# Shaping a minibinder against a hydrogenase maturation protease

The starting design was a helical minibinder of 79 residues, set with its second and fifth helices against a hydrogenase maturation protease from Bacteroidota.

Target sequence: MKNSKTEKGNILLVGIGNSGRRDDGLGWKFTDMARHLGYKEMDCEFRYQLQVEDVLMVCRYDKVVFADASHTAIKEGFEIKPIEPARHYFFSSHMQSPETILYLAKELYNKTPEAYTLAISGHNWGLGTVLSRIAQENLQKAFRFFKYKFVLSNKESAE

Starting binder sequence: MSEEEAEERLRKDPQLFWLVYAGIVSGAPPEDIMREAGLTREEYEELAKATFKYAKSLSDEEFNKLMLRGTKEFLESIQ

Predicted complex (target, then binder):
């Protein structure tokens, strides 16, 4: 099996949320921080919500991470979980879930990227762009872990 | 156009069904749906009523296949 982690193993990081609603901007803030690392193997995209069109984007990558705020408390302040395609297509007027996007990628294009959600606990959801202090702490913890798992680990494997 | 004719038209043209059903459920303005589907207002009004009845007549499997097909065609059209 060919080692593609450094040459062909592209990673997509999608920051999801509303940066005008304080801690609901966590996904965007995370993704902006990650973008500034300048890691060549990783492309960063920002979305208010996922749309059907995003299936085409997701299909181009070996790995996809969906970063978003969590409205529920998480013990460590964040969590990264692998996710699988949904079992069926939820057709609604509503935003598409990551699992639905993965379902469409699999069913329509026979693409099954390795996928994760990265959820970061938020605490304040009012108008504004400034994260709460607790959300900022969770963001830093999540970012440190992400660099270790997806950036530094990937570079070490390529050596 | 009669209700029966509208339902038959949806049955015979899966892309038309997708455009009308998905358009309404996703909140697209009627004018956009009419333009994309090439419909007069009279046609749209009858198809809009018929589309939910037709969708209810389908099994979950049939409905899912039609939605996947329409979604694929849509994605190919915007590439």
């Amino acid at each position: 099996m060919k080692n593609s982690k450094t040459e062909k193993g592209n990673i997509l990081l999608v920051g999801i949320g509303n940066s005008g609603r304080r801690d609901d901007g966590l996904g965007w803030k995370f993704t902006d921080m990650a973008r500034h690392l300048g890691y060549k193997e990783m492309d960063c995209e920002f979305r208010y919500q996922l749309q059907v069109e995003d299936v085409l984007m997701v299909c181009r990558y070996d790995k996809v991470v969906f970063a978003d705020a969590s409205h529920t408390a998480i013990k460590e302040g964040f969590e990264i979980k692998p996710i699988e395609p949904a079992r069926h297509y939820f057709f609604s007027s509503h935003m598409q879930s990551p699992e639905t996007i993965l379902y469409l990628a699999k069913e329509l294009y026979n693409k099954t990227p390795e996928a994760y959600t990265l959820a970061i606990s938020g605490h304040n959801w009012g108008l504004g762009t400034v994260l709460s202090r607790i959300a900022q702490e969770n963001l830093q913890k999540a970012f440190r872990f992400f660099k270790y798992k997806f950036v530094l680990s990937n570079k070490e494997s390529a050596e | 156009m009669s209700e029966e004719e509208a339902e038959e038209r949806l049955r015979k043209d899966p892309q038309l069904f997708w455009l009308v059903y998905a358009g309404i459920v996703s909140g697209a303005p009627p004018e956009d749906i009419m333009r994309e589907a090439g419909l007069t207002r009279e046609e749209y009004e009858e198809l809009a009523k018929a589309t939910f009845k037709y969708a209810k007549s389908l099994s979950d499997e049939e409905f899912n296949k039609l939605m996947l097909r329409g979604t694929k065609e849509f994605l190919e059209s915007i590439q």

Binder helix 2 rested on Phe91, in a target loop that includes Tyr89, Ser92, Ser93 and His94. Helix 5 ran from that loop across two helical stretches of the target, one bearing Tyr103, Leu108 and Tyr109, the other Val52, Glu53, Val55 and Leu56.

All structures here were computed, and every outcome reflects a prediction about the interface rather than a measured affinity. Each mutant was made from the running best and compared with it.

## Helix 5 beside target Tyr89

The first mutant changed binder Leu68 to Arg. The leucine had packed against the target's Tyr89, Tyr103 and Leu108. The predicted effect was strongly negative, and the binder could no longer be placed with confidence. A long, charged side chain probably fitted poorly among these aromatic and aliphatic groups.

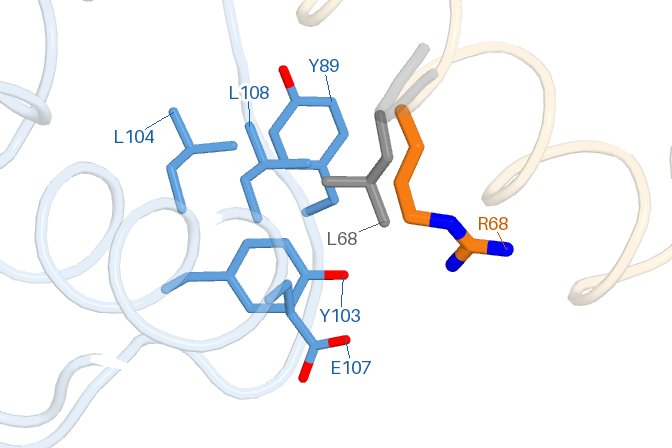
Leu68 to Arg near target Tyr89, Tyr103 and Leu108, with the old side chain gray, the new one orange and target residues blue. Throughout, dashed lines are the polar contacts of just the one model drawn; a bond that most other predictions lack is treated as absent in the text.

Binder Asn64, which hydrogen-bonded to target Tyr103, was changed to Leu. This was predicted to strengthen binding greatly, and the mutant became the running best. Leu64 lay against Tyr89, while binder Trp18, Ser26 and Phe63 gained contacts with target Val52, Ser92 and Phe91, respectively. Nonpolar packing apparently outweighed the hydrogen bond and helped both helices settle.

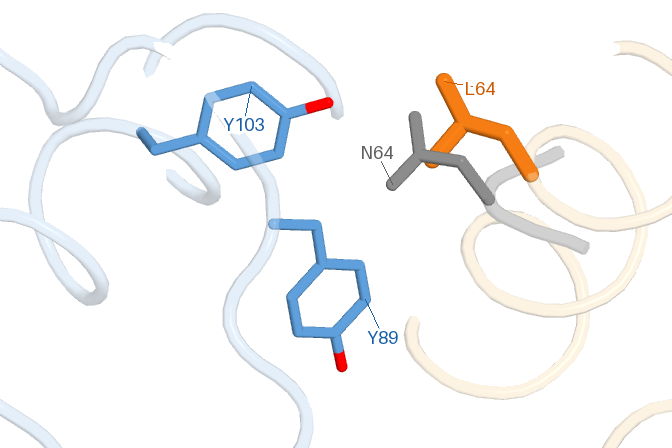
Asn64 to Leu, with target Tyr89 and Tyr103.

## The target loop and the helices facing it

In the running best, binder Ser26 touched target Ser92 and hydrogen-bonded to Ser93. Changing Ser26 to Thr was computed to be highly unfavorable. The threonine made neither contact and only grazed target Gln96. It still had a hydroxyl, so its extra methyl group may have crowded the loop.

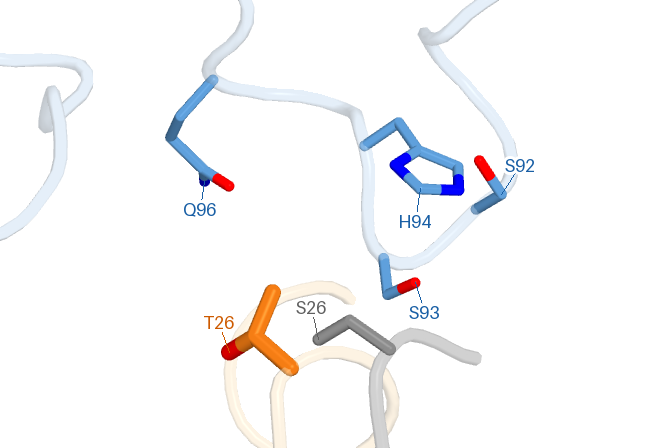
Ser26 to Thr, with target Ser92, Ser93, His94 and Gln96.

The next mutant combined Leu64 to Val and Lys72 to Leu in the binder, where the old residues had rested on target Tyr89 and Leu108, respectively. It underperformed badly in silico and yielded no reliable binding arrangement. Valine has less reach than leucine and favors helices less, but the loss of the lysine could also have been responsible.

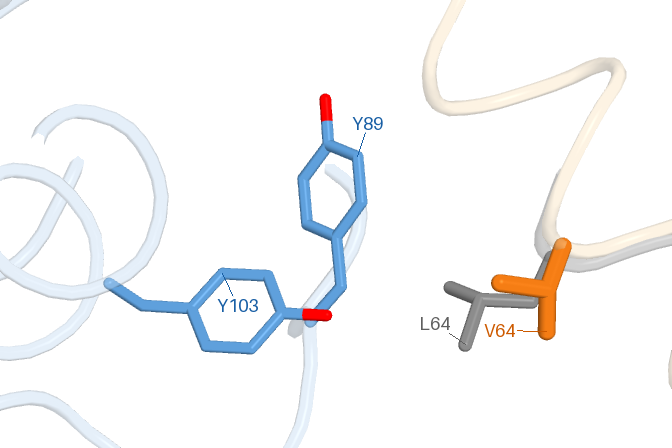
Leu64 to Val, overlaid on the earlier design's pose, with target Tyr89 and Tyr103.

Binder Ala22, nestled against target Ser92 and Ser93, was changed to Asn. The mutation was predicted to weaken binding. Asn22 held no consistent contact, and binder Ser26 shifted its packing from Ser92 to Ser93. The amide was probably too large for such a close approach.

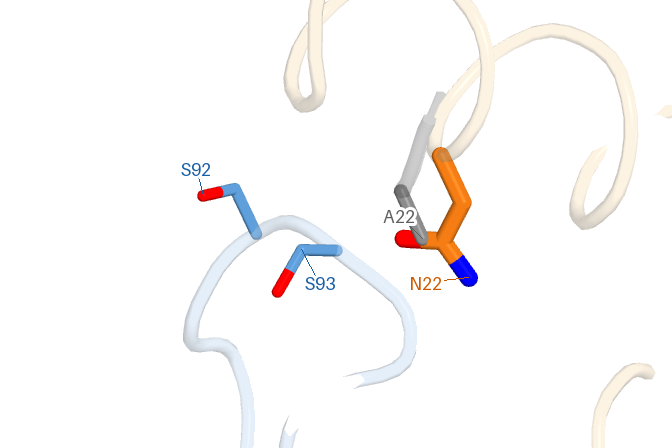
Ala22 to Asn, with target Ser92 and Ser93.

Ser26 to Gly, at the binder's contact with target Ser92 and Ser93, was paired with Glu46 to Asp, in helix 4 and without a lasting target contact. The pair was predicted to be tolerated, leaving the running best unchanged. Gly26 merely brushed Ser92 and His94, and Asp46 made no steady contact. Losing the serine's hydrogen bond seemed affordable here, which suggested that threonine's problem had been its shape.

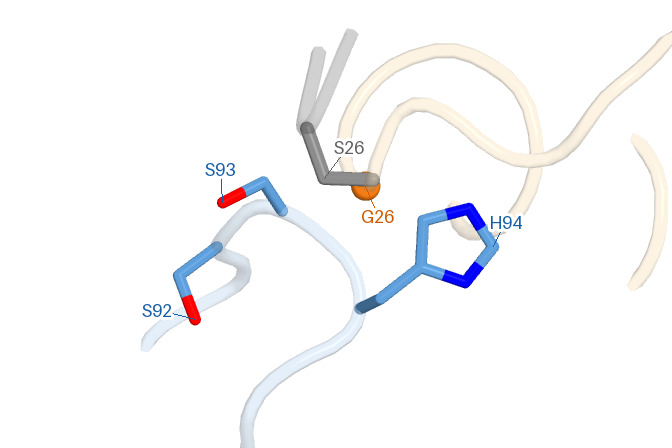
Ser26 to Gly, with target Ser92, Ser93 and His94.

Binder Val25, by now only skimming target Phe91, was changed to Ala. The predicted effect was neutral, and the mutation was not kept. Alanine touched Phe91 just as lightly, so the valine's extra carbons had probably contributed little.

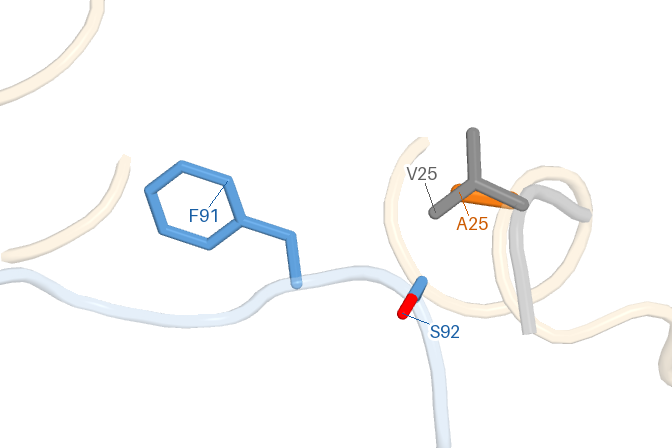
Val25 to Ala, with target Phe91 and Ser92.

## Along helix 5

Leu75 to Phe and Gln79 to Trp were introduced together. Binder Leu75 had sat among target Val52, Val55, Leu56 and Tyr109, and the terminal Gln79 against Leu56. The combination was predicted to be severely damaging, and no trustworthy model of the complex emerged. A rigid ring may have overfilled the leucine's site, although the bulky tryptophan was another possible cause.

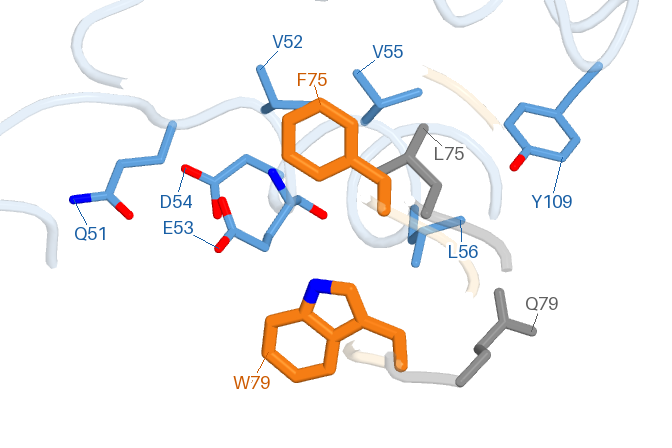
Leu75 to Phe and Gln79 to Trp, overlaid on the earlier design's pose, with target Val52, Val55, Leu56 and Tyr109.

Another mutant changed binder Phe63 to His and Lys72 to Ala; these had packed against target Phe91 and Leu108, respectively. The predicted effect was large and negative. His63 lost its hold on the target, whereas Ala72 still reached Leu108. Binder Leu68 gained target Glu107, but Ser26 lost Ser92 and Leu75 lost Val55. The more polar ring was plausibly a poor partner for Phe91, though neither mutation was tested alone.

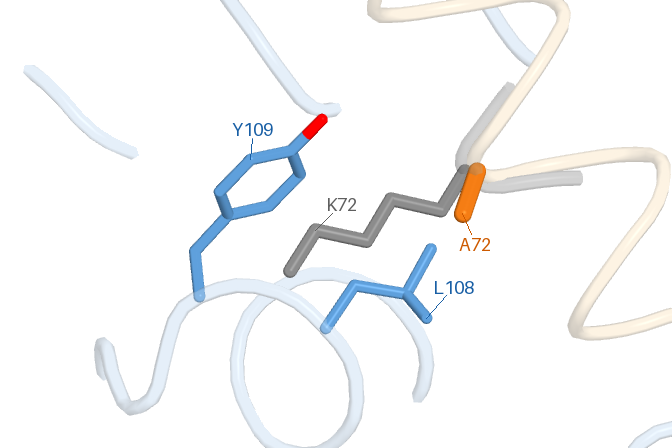
Lys72 to Ala, with target Leu108 and Tyr109.

Binder Ile24 to Val, at a position with no steady target contact, came with Phe74 to Tyr, whose ring lay on target Val52 and Glu53. This mutant outperformed the running best in silico and replaced it. Tyr74 kept both contacts and added a hydrogen bond to Glu53. Val24 stayed off the target, and binder Ile78 lost contact with Leu56. A hydroxyl meeting a carboxylate offered a likely explanation, but Val24 may have contributed indirectly.

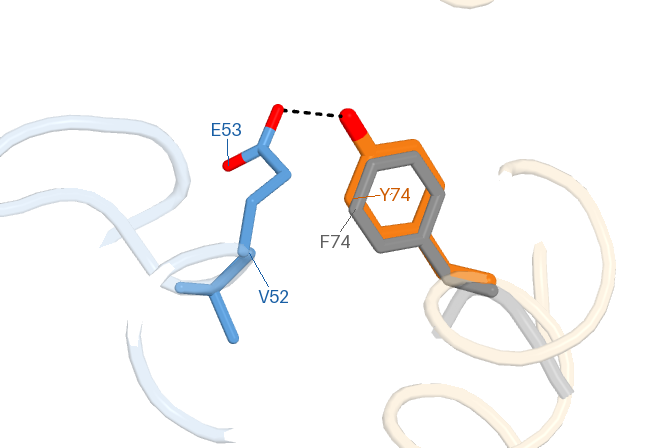
Phe74 to Tyr, with target Val52 and Glu53.

Next came Leu68 to Gln with Glu76 to Gln. The binder's leucine had contacted target Tyr89 and Leu108, while its glutamate had scarcely reached Tyr109. Together they were computed to be very unfavorable, leaving the binder's placement uncertain. As with arginine, a polar group at position 68 probably disrupted nonpolar packing, though the second mutation could not be excluded.

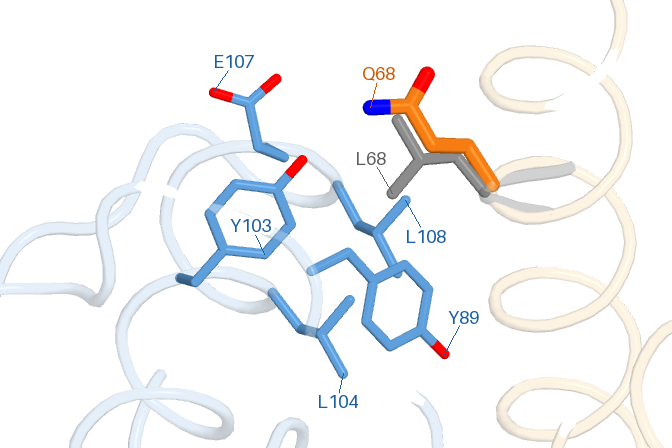
Leu68 to Gln, overlaid on the earlier design's pose, with target Tyr89, Tyr103 and Leu108.

Met67 to Leu altered a binder residue resting on target Phe91, and the accompanying Glu76 to Ser altered the faint contact with Tyr109. The mutant was predicted to weaken binding sharply. Leu67 packed against Tyr89 instead, binder Phe63 also lost Phe91, and Ser76 had no stable contact. Binder Lys72 gained a hydrogen bond to the Leu108 backbone, and Ile78 regained Leu56. Methionine's flexible chain may have suited Phe91 better, although both mutants that replaced Glu76 had fared poorly.

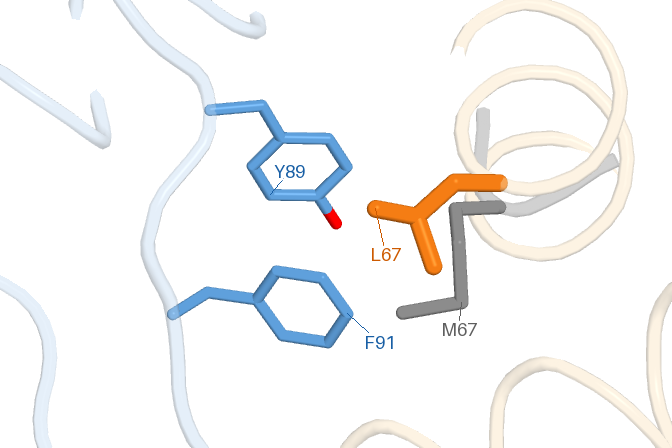
Met67 to Leu, with target Tyr89 and Phe91.

## Helix 2 and the surroundings of target Tyr89

Binder Trp18 packed against target Val52 and hydrogen-bonded to Tyr89. Changing Trp18 to Phe was computed to be unfavorable. The smaller ring kept Val52 but lost the hydrogen bond, probably a costly loss even though binder Lys72 formed one to the Leu108 backbone. Phenylalanine has no counterpart to tryptophan's ring NH.

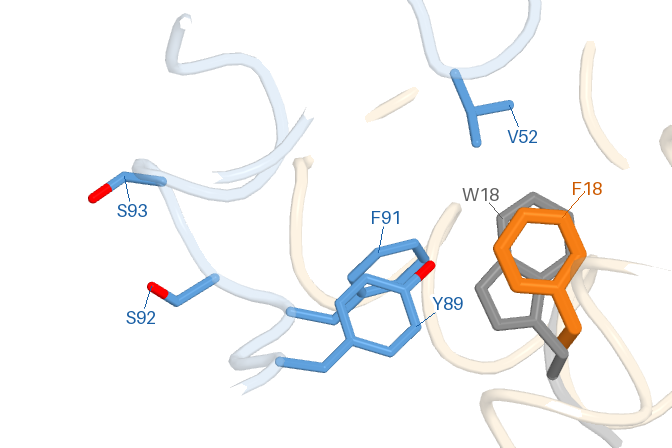
Trp18 to Phe, with target Val52, Tyr89 and Phe91.

Phe17 to Leu was combined with Ala22 to Ser. Binder Phe17 had made no regular target contact, while Ala22 had touched Ser92 and Ser93. The pair was predicted to be advantageous and became the running best. Ser22 kept both contacts and added Phe91; Leu17 remained off the target. Serine may have filled a space too tight for asparagine, though Leu17 could have helped through the binder's own packing.

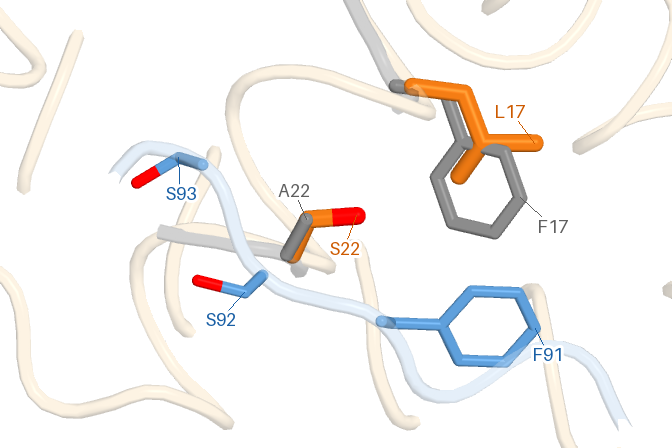
Ala22 to Ser and Phe17 to Leu, with target Phe91, Ser92 and Ser93.

Ser26 to Gly was then tried with Gln15 to Lys. Binder Gln15 had no persistent target contact, while Ser26 touched Ser92 and hydrogen-bonded to the Ser93 backbone. The mutant underperformed in silico. Gly26 only grazed Ser92, Ser93 and His94, and Lys15 held no contact. Target Phe91 lost binder Ser22 but gained Leu64. Since glycine had been tolerated earlier, either the lysine or the changed background may have mattered; the contacts did not settle which.

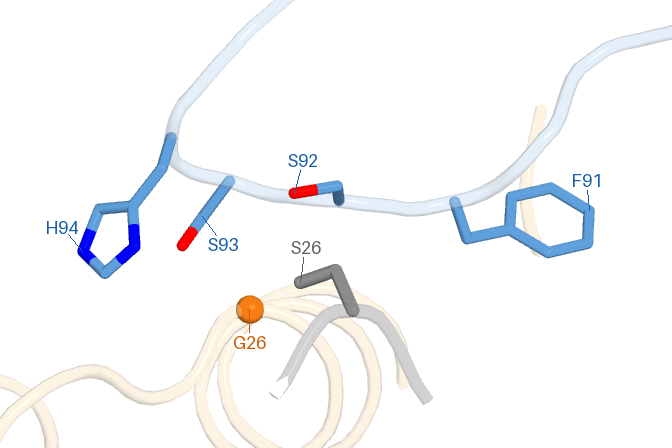
Ser26 to Gly, with target Phe91, Ser92, Ser93 and His94.

Ala28 to Gln changed a binder loop residue touching target His94, and Leu68 to Val changed the contact with Tyr89 and Leu108. This combination was predicted to be highly damaging. Gln28 kept His94 and hydrogen-bonded to it, while Val68 exchanged Tyr89 for Tyr103 and retained Leu108. Binder Ser22 and Ser26 lost their respective packing and hydrogen bond with Ser93, and Thr71 lost Leu108. Valine may have been too short to substitute for leucine, or glutamine may have pushed the loop away.

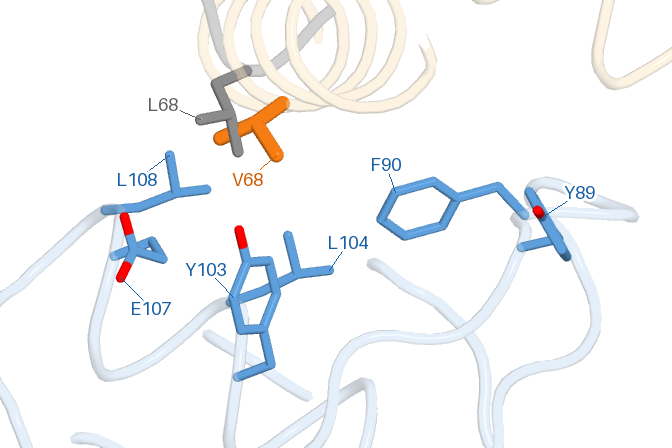
Leu68 to Val, with target Tyr89, Tyr103 and Leu108.

## What the target asks of a binder

The best design overall carried Phe17 to Leu, Ala22 to Ser, Ile24 to Val, Asn64 to Leu and Phe74 to Tyr. It far outperformed the starting design in silico, with a confidently predicted interface.

Final binder sequence: MSEEEAEERLRKDPQLLWLVYSGVVSGAPPEDIMREAGLTREEYEELAKATFKYAKSLSDEEFLKLMLRGTKEYLESIQ

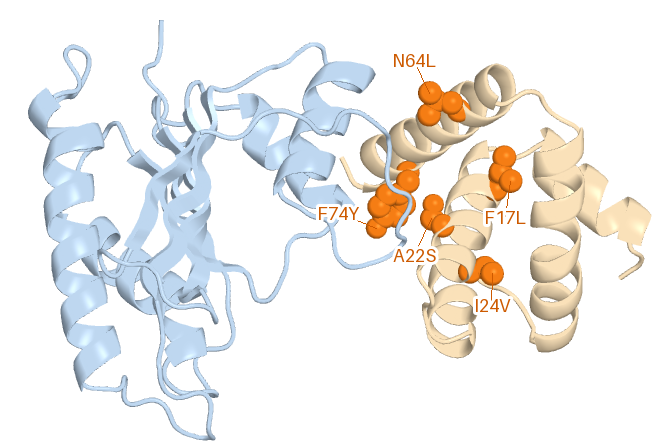
The whole final complex, with the target pale blue, the binder pale orange and side chains that differ from the start as orange spheres.

The predictions favored a largely nonpolar face on binder helix 5: Leu64 against target Tyr89, Leu68 against Tyr89 and Leu108, Phe63 and Met67 against Phe91, and Leu75 among Val52, Val55, Leu56 and Tyr109. The evidence was most direct for positions 64 and 68, which were mutated singly. Binder Tyr21, Thr71 and Ile78 also contacted the target but went untested.

The favored polar groups had specific partners, with binder Trp18 hydrogen-bonding to target Tyr89 and Tyr74 to Glu53. Against target Ser92 and Ser93, small side chains did best, with serine at binder positions 22 and 26, while position 25 accepted valine or alanine.

The predictions argued against charge at binder position 68, Phe at 18, Asn at 22 and Thr at 26. Paired mutations suggested, less firmly, avoiding valine at 64 or 68, glutamine at 68, replacements for Phe63, Met67, Lys72 or Glu76, and large rings at 75 and 79.